Variants of an antibody Fv against a Roadblock/LAMTOR2 protein

The target is a Roadblock/LAMTOR2 domain-containing protein from Flavobacterium.

Target sequence (residues carry no prefix): MLQQIIENTGIESALLFDANSNVIDSYNMDTPKRIAAMSNTIFEMCKGLTEDLKENNLNQIIIKGEALLIIGNKINNDKYLVSITKDITKLGLLLKVVDNLSNELI

Starting Fv (heavy chain H: and light chain L:, each numbered sequentially): VH: QVQLVQSGAEVKKPGASVKVSCKASGYTFTSYTMHWVRQAPGQGLEWMGRIFPVKGTTKYAPRLQDRVTMTRDTSTSTVYMELSSLRSEDTAVYYCARFDDKEQTLDYWGQGTTVTVSS VL: DVVMTQSPLSLPVTLGQPASISCKSSQSLSVNGKYTGLNWFQQRPGQSPRRLIYEVSRRASGVPDRFSGSGSGTDFTLKISRVEAEDVGVYYCMQSVQLPRTFGQGTRLEIK

Folding the sequences together gives this model.
């Protein structure tokens, strides 16, 4: 599923998982269940932070490292998408791609 | 229905190379990583590395990194493991095994390929 | 690398009696309390390994319910409630939380 959707998008690795950190599908990942578990925890922590700041609708997380870009999207209450690329120069393009993929995965 | 069928036994001299094949059937080849694990006579299991077939990206055990190469042919659903500069301690049964992302385990194993390195 | 240590390495058992195999990891296999990446394999004489237990305690398809797994953190156990003749072989634990994948040394189960 993910392979066909993200082919030719510049995304190097991707992971679709549920609210209980179960892997629905993954692409080019050695430890998808571990990444799902860690990503779920990050979403929970970020949700707590945004709620304290009076925002109840956390939909996206962006993690930008020196050589790595990770975008986490809440697809719906039961689905999350994590997208990873090493091309940190294409954040704007990647955000558009990930938004389109998120709408296809609803 | 998932089957991993490996190439036949090999006898090699020290310093030679061996290339073992693993043909996959019964599933979408490019959707699963393929791992290689070896077992020396009377010994336990040693992870050698893995290949992700859709792009051919690899990661190898550090102890073998200089001598092992893994490749694939998506048109025949086949992965290959080549080990060079063979030594007597490389005598082992070599297994390919598929990794399942949902179970997080090696769910199907090939029948094994015996490689004997003798002078 | 995560070192996996099994005990005992040799386990003679009388048919119909229980067997218990320990596996210890050099670091926790728990990921934020949401996942624990510990697996068990069975290798019968002359055969390839086969999956037995995944995620500590989940039996793979076709594995008899006399096999059970338990444990947490760094300490794990495989139990066979009543050993049968077909259970002879070597049992391996493996961690799947990181690369390289690492295995225990193996436990050889034999019938007395």
């Amino acid at each position: 599923m993910l392979q066909q959707i993200i082919e030719n998008t510049g995304i190097e690795s991707a992971l679709l998982f549920d609210a209980n950190s179960n892997v629905i599908d993954s692409y080019n990942m050695d430890t998808p269940k571990r990444i799902a578990a860690m990503s779920n925890t990050i979403f929970e922590m970020c949700k707590g932070l945004t709620e304290d700041l009076k925002e109840n609708n956390l939909n996206q997380i962006i993690i930008k490292g020196e050589a790595l870009l990770i975008i986490g999207n809440k697809i719906n209450n039961d689905k999350y998408l994590v997208s990873i690329t090493k091309d940190i120069t294409k954040l704007g393009l990647l955000l558009k791609v990930v938004d389109n993929l998120s709408n296809e995965l609803i | 229905q998932v089957q991993l069928v490996q190439s036949g036994a090999e006898v090699k001299k020290p310093g030679a190379s061996v290339k073992v094949s693993c043909k996959a059937s019964g599933y979408t080849f490019t959707s699963y990583t393929m791992h290689w694990v070896r077992q020396a006579p009377g010994q336990g299991l040693e992870w050698m590395g893995r290949i992700f077939p859709v792009k051919g990206t690899t990661k190898y055990a550090p102890r073998l990194q200089d001598r092992v190469t893994m490749t694939r042919d998506t048109s025949t659903s086949t992965v290959y493991m080549e080990l060079s500069s063979l030594r007597s301690e490389d005598t082992a049964v070599y297994y390919c095994a598929r990794f399942d992302d949902k179970e997080q385990t090696l769910d199907y194993w090939g029948q094994g390929t015996t490689v004997t390195v003798s002078s | 690398d995560v070192v996996m240590t099994q005990s005992p390495l040799s386990l003679p058992v009388t048919l119909g009696q229980p067997a218990s195999i320990s596996c210890k990891s050099s670091q926790s296999l728990s990921v934020n309390g949401k996942y624990t990446g510990l697996n068990w394999f069975q290798q019968r004489p002359g055969q390839s390994p086969r999956r037995l237990i995944y995620e500590v305690s989940r039996r793979a398809s076709g594995v008899p319910d006399r096999f059970s797994g338990s444990g947490s953190g760094t300490d794990f156990t495989l139990k066979i409630s009543r050993v049968e003749a077909e259970d002879v072989g070597v049992y391996y634990c493996m961690q799947s939380v990181q690369l390289p994948r690492t295995f225990g040394q193996g436990t050889r189960l034999e019938i007395k």

All structures and binding effects described here are computed, and none has been tested by experiment.

With H:aspartate 101 to glutamate in place, the binder is predicted to fall far short of the starting design, which remains the running best. H:Asp101, in CDR-H3, hydrogen bonds to Ser26 on a target strand and rests against Pro32. The glutamate variant cannot be placed reliably on the target. Since the charge is unchanged, the extra length is the likely problem.

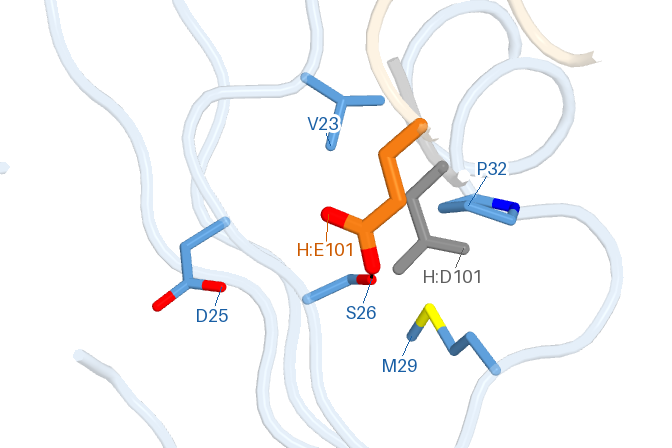
H:aspartate 101 to glutamate, with the old side chain gray, the new one orange, and target residues including Asp25, Ser26 and Pro32 blue. These views use one predicted model apiece and draw its polar contacts as dashes; only those that persist from model to model count as bonds in the text.

The H:glutamine 104 to tryptophan replacement severely compromises predicted affinity. H:Gln104, also in CDR-H3, lies against Pro32 and Lys33 at the start of a target helix. No dependable complex emerges with tryptophan, whose rigid double ring may be too large for this site.

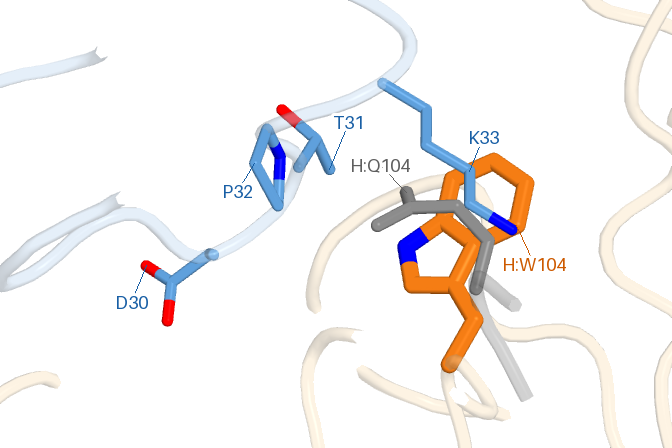
H:glutamine 104 to tryptophan, beside target Pro32 and Lys33.

The binder is changed by H:lysine 55 to serine, with no net effect on modelled binding. In CDR-H2, the lysine only grazes target Tyr27, whereas serine hydrogen bonds to Asn28. That bond may merely substitute for one with water, and the replacement is not kept.

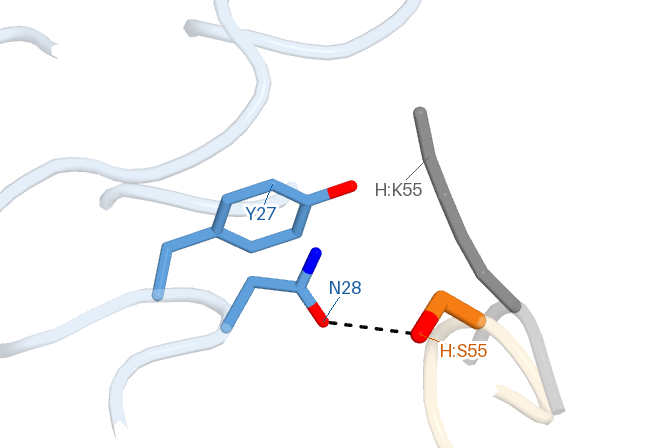
H:lysine 55 to serine, beside target Tyr27 and Asn28.

If H:valine 54 to isoleucine and L:glutamate 55 to aspartate are made together, predicted binding is far poorer. H:Val54 in CDR-H2 sits against target Gln3 and Tyr27, while L:Glu55 in CDR-L2 just reaches Lys33. Both replacements are conservative, yet the design has no convincing bound arrangement, and neither can be blamed alone.

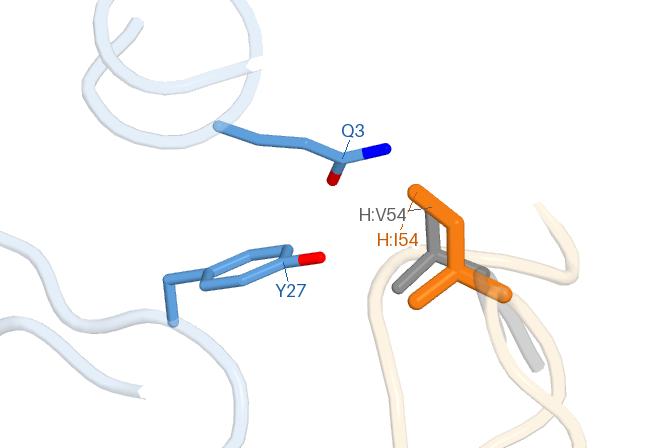
H:valine 54 to isoleucine, beside target Gln3 and Tyr27.

Consider H:phenylalanine 52 to glutamine. Relative to the running best, computed affinity is sharply lowered. The ring of H:Phe52 in CDR-H2 lies against target Tyr27 and Asn28. With glutamine the binder's placement becomes uncertain, suggesting that a flexible amide cannot stand in for this broad nonpolar surface.

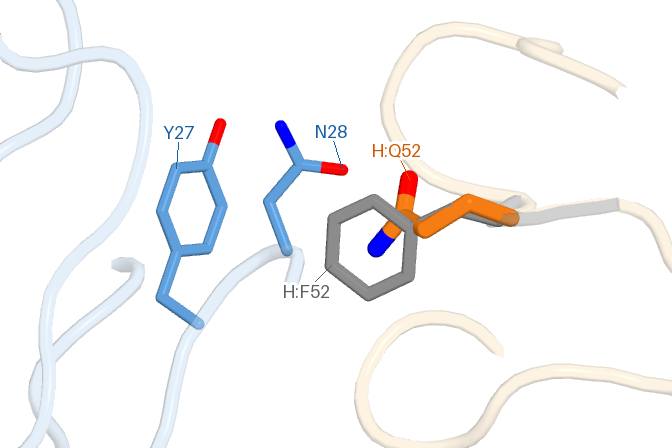
H:phenylalanine 52 to glutamine, beside target Tyr27 and Asn28.

Once H:valine 54 to asparagine is introduced, binding is expected to increase. Valine offers only nonpolar contact with target Gln3 and Tyr27. Asparagine stays against Tyr27 and adds a hydrogen bond to it, so an amide appears to suit this partly polar patch. Elsewhere, L:Glu55 gains a salt bridge with Lys33, and H:Asp101 exchanges its Pro32 contact for a hydrogen bond to the Ser26 backbone. This design becomes the running best.

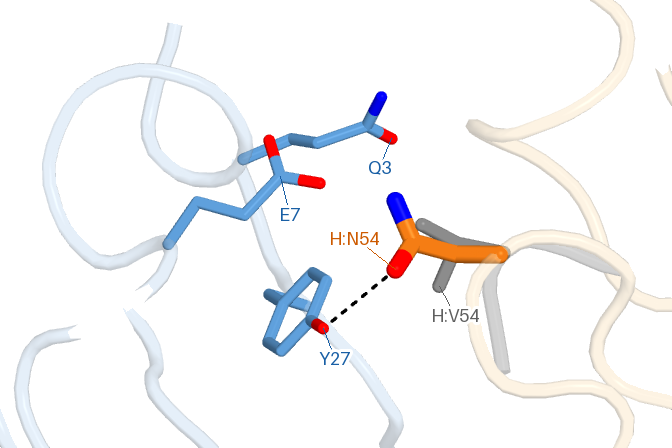
H:valine 54 to asparagine, beside target Gln3, Glu7 and Tyr27.

With H:arginine 50 to tyrosine in place, the binder is predicted to underperform the running best by a wide margin. H:Arg50 in CDR-H2 forms a salt bridge with Asp30 in a target loop. Neutral tyrosine cannot pair charges in this way, which may explain why no reliable complex is found.

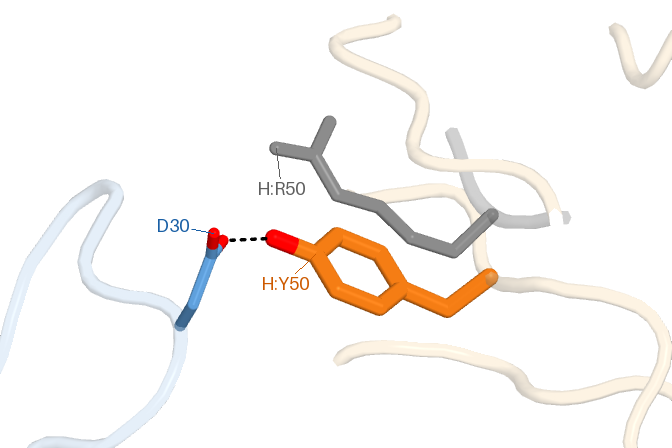
H:arginine 50 to tyrosine, beside target Asp30.

The combination of H:phenylalanine 52 to arginine and L:tyrosine 35 to histidine greatly compromises modelled affinity. H:Phe52 faces target Tyr27 and Asn28, and L:Tyr35 in CDR-L1 leans on Lys33. The design has no well-defined position on the target. Disturbed aromatic packing is a plausible cause, though the two effects cannot be separated.

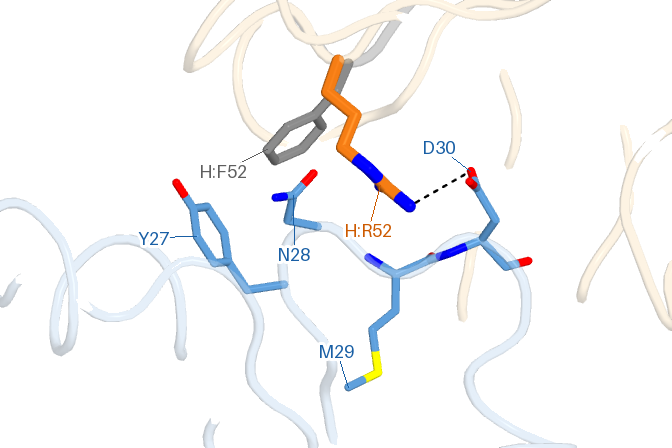
H:phenylalanine 52 to arginine, beside target Tyr27 through Asp30.

The binder is changed by H:asparagine 54 to tyrosine and H:glutamine 104 to tyrosine. What follows is a large predicted impairment. In the running best, H:Asn54 hydrogen bonds to target Tyr27, while H:Gln104 touches Pro32 and Lys33 and bonds to the Lys33 backbone. No trustworthy complex results, perhaps because one or both rings crowd a site that accommodates an amide.

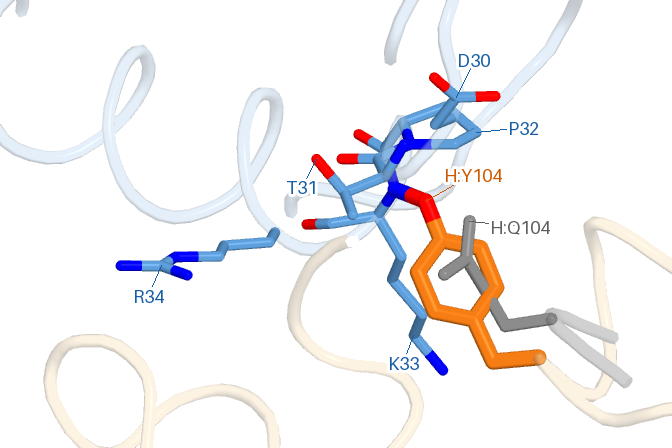
H:glutamine 104 to tyrosine, beside target Asp30 through Arg34.

If H:serine 31 to lysine and L:arginine 101 to lysine are made, binding is expected to be poorer. In CDR-H1, H:Lys31 forms a salt bridge with target Asp25, where serine only brushes Gln3. In CDR-L3, however, L:Lys101 loses the arginine's hydrogen bond to the Asp30 backbone. The bond from H:Asp101 to the Ser26 backbone and the bridge from L:Glu55 to Lys33 also disappear. Together these losses seem to outweigh the new charge pair.

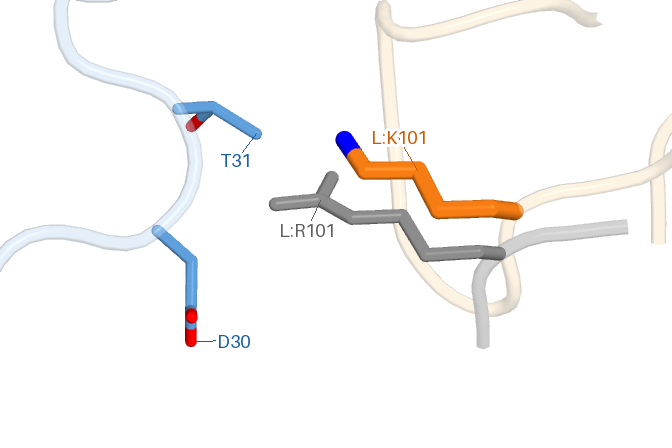
L:arginine 101 to lysine, beside target Asp30 and Thr31.

Consider H:threonine 33 to alanine. Predicted affinity is raised, and the design becomes the running best. Neither side chain at this CDR-H1 position makes lasting contact with the target, so the effect is presumably indirect, with the smaller residue letting its neighbours settle differently. H:Phe52 gains contact with target Asp30, and H:Asn54 leaves Tyr27 to hydrogen bond with Gln3 and Asn28.

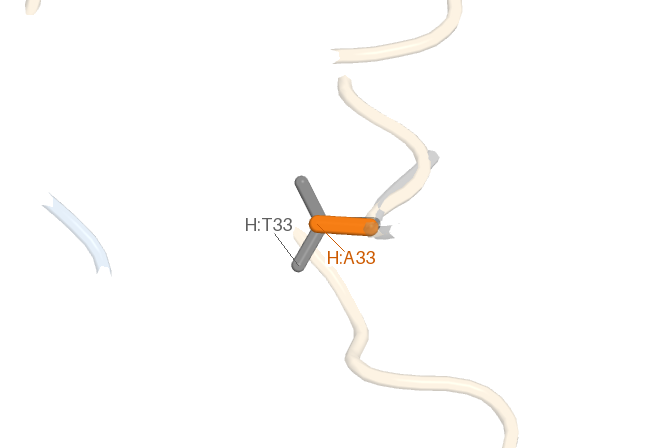
H:threonine 33 to alanine, with no target residue near enough to show.

Once H:phenylalanine 52 to tyrosine and L:leucine 99 to arginine are introduced, binding is expected to decrease steeply. H:Phe52 now covers target Asn28, Met29 and Asp30, and L:Leu99 in CDR-L3 also meets Asp30. Although arginine could in principle pair with that aspartate, the binder finds no secure orientation. The added hydroxyl, the long charged chain, or both may disrupt a close fit.

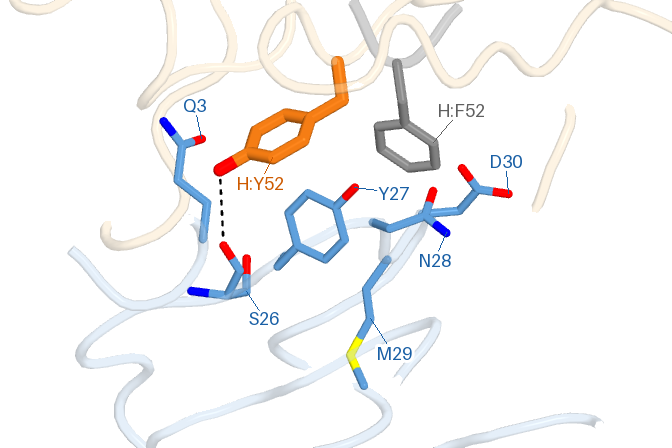
H:phenylalanine 52 to tyrosine, beside target Asn28, Met29 and Asp30.

With H:glutamine 104 to isoleucine in place, the modelled binder underperforms the running best. Isoleucine keeps the contacts with target Pro32 and Lys33 but gives up Thr31, and its side chain cannot hydrogen bond to the Lys33 backbone. H:Asp101 also loses contact with Pro32, while H:Lys102 gains a salt bridge with Asp25. The glutamine thus appears to contribute polarity as well as shape.

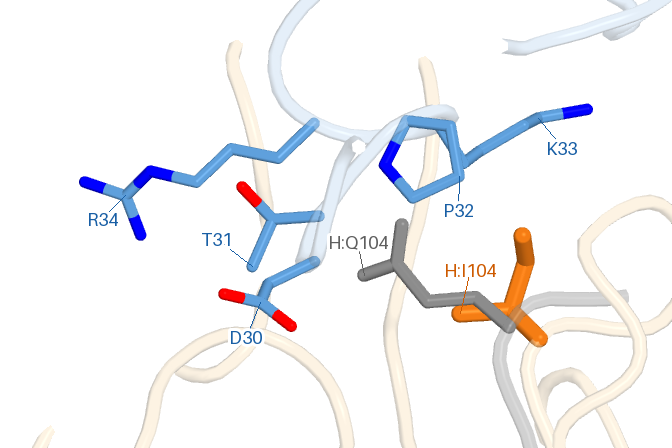
H:glutamine 104 to isoleucine, beside target Thr31, Pro32 and Lys33.

The pairing of H:aspartate 101 to glycine with L:arginine 101 to phenylalanine boosts predicted affinity, and both are carried forward. H:Asp101 hydrogen bonds to target Ser26 but holds its negative charge near Asp25. Glycine removes both the bonds and the charge, leaving only glancing contacts. L:Phe101 skims Asp30 and Thr31 without the arginine's backbone bond, and L:Val97 gains packing against Arg34. Relief of repulsion may contribute, but neither replacement is tested alone.

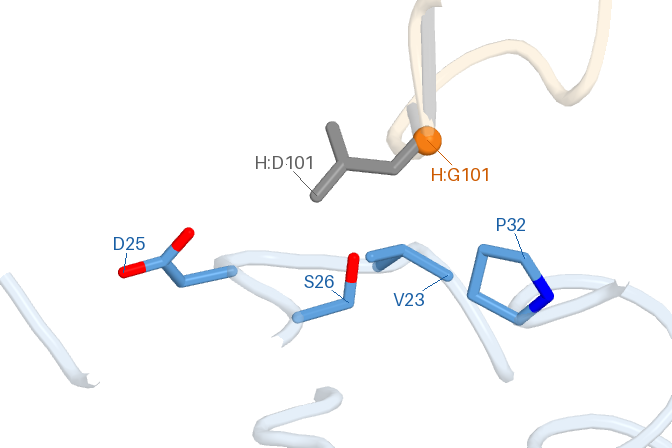
H:aspartate 101 to glycine, beside target Val23, Asp25, Ser26 and Pro32.

The binder is changed by L:asparagine 32 to aspartate and L:glutamate 55 to aspartate. Computed binding shows no net effect, and neither is kept. In CDR-L1, L:Asp32 preserves the hydrogen bond to target Thr41 and adds packing against it, whereas the shorter L:Asp55 loses the salt bridge with Lys33. The gain and loss may cancel.

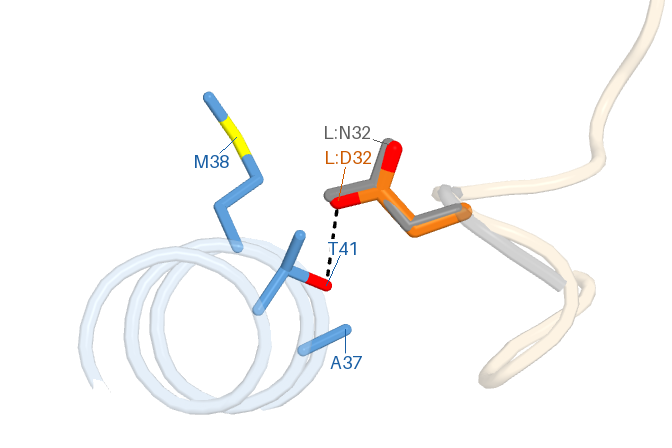
L:asparagine 32 to aspartate, beside target Ala37, Met38 and Thr41.

If H:threonine 30 to isoleucine is made, binding is predicted to be comparable. This CDR-H1 position trades a hydrogen bond to target Gln3 for nonpolar contact with the same residue, and H:Asn54 also settles against Gln3. Either kind of contact seems acceptable, and threonine stays.

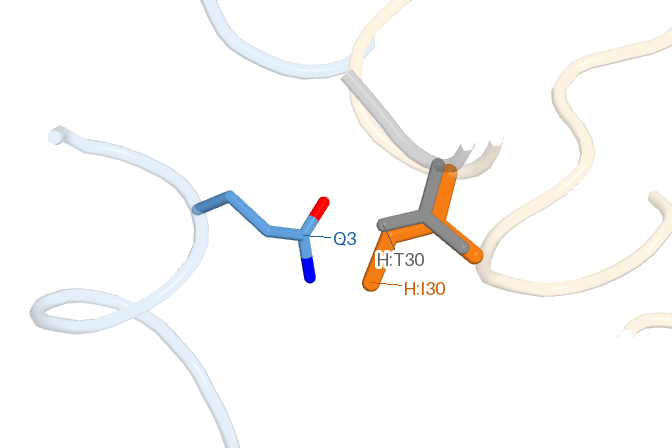
H:threonine 30 to isoleucine, beside target Gln3.

Consider H:asparagine 54 to histidine together with H:glutamine 104 to tyrosine. Modelled affinity is greatly lowered. H:Asn54 hydrogen bonds to target Gln3 and Asn28, and H:Gln104 to the backbone of Lys33 and Arg34. The variant yields no credible complex. This echoes the earlier designs with an aromatic residue replacing H:Gln104, although the histidine may share responsibility.

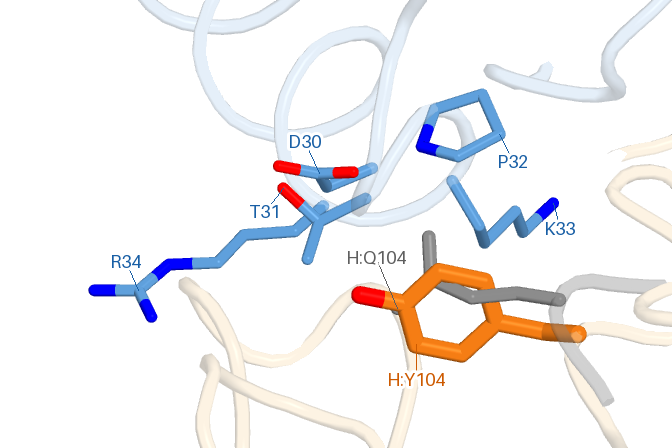
H:glutamine 104 to tyrosine, beside target Pro32, Lys33 and Arg34.

Once H:phenylalanine 99 to arginine and L:leucine 99 to histidine are introduced, binding is expected to decrease. H:Phe99 in CDR-H3 rests on target Asp30 and Pro32. Arginine retains the Pro32 contact and hydrogen bonds to the Met29 and Asp30 backbone, while L:His99 meets Asp30 as leucine does. The H:Gly101 backbone gains a bond to Ser26, but H:Asn54 loses its bond to Gln3. The new bonds may not repay the cost of burying more polar groups.

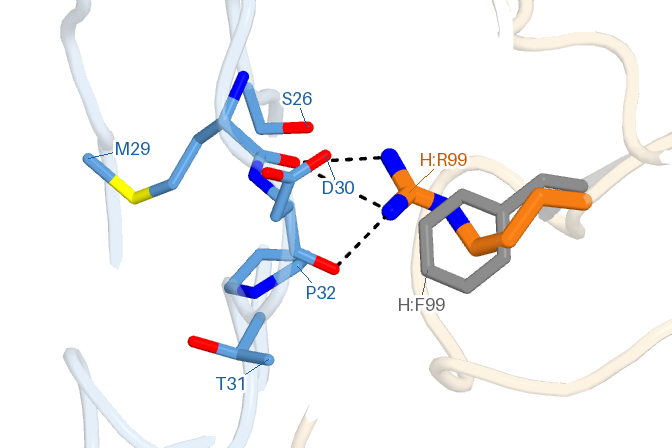
H:phenylalanine 99 to arginine, beside target Met29, Asp30 and Pro32.

The best design overall combines H:threonine 33 to alanine, H:valine 54 to asparagine, H:aspartate 101 to glycine and L:arginine 101 to phenylalanine. It is predicted to bind far better than the starting Fv.

Its sequence is: VH: QVQLVQSGAEVKKPGASVKVSCKASGYTFTSYAMHWVRQAPGQGLEWMGRIFPNKGTTKYAPRLQDRVTMTRDTSTSTVYMELSSLRSEDTAVYYCARFDGKEQTLDYWGQGTTVTVSS VL: DVVMTQSPLSLPVTLGQPASISCKSSQSLSVNGKYTGLNWFQQRPGQSPRRLIYEVSRRASGVPDRFSGSGSGTDFTLKISRVEAEDVGVYYCMQSVQLPFTFGQGTRLEIK

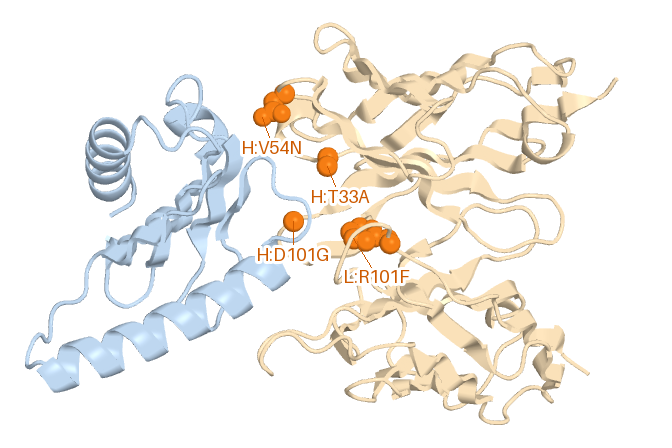
The whole final complex, with the target pale blue, the binder pale orange and side chains that differ from the start as orange spheres.

The predictions favor a binder that fits closely around the target loop from Asn28 to Thr31 and the helix that follows. Target Asp30 takes positive partners, H:Arg50 and H:Lys59, and nonpolar contact from H:Phe52, H:Phe99 and L:Leu99. Amides suit the flanking sites, where H:Asn54 bonds to Gln3 and Asn28 and H:Gln104 bonds to the helix backbone. Small residues are favored at H:Ala33 and, in company with L:Phe101, at H:Gly101.

Along the helix, the modelled interface relies largely on the light chain. L:Val31, L:Tyr35 and L:Val97 supply packing, L:Asn32 hydrogen bonds to Thr41, and L:Lys34 and L:Glu55 pair with Glu44 and Lys33, respectively, though none of these positions is varied alone.

The predictions disfavor trading the charge of H:Arg50 for tyrosine, replacing H:Phe52 with more polar residues, putting an aromatic or branched nonpolar residue in place of H:Gln104, and placing a long acid at heavy-chain position 101, near target Asp25. An added hydrogen bond or salt bridge does not by itself improve predicted binding, particularly when existing contacts are lost in exchange.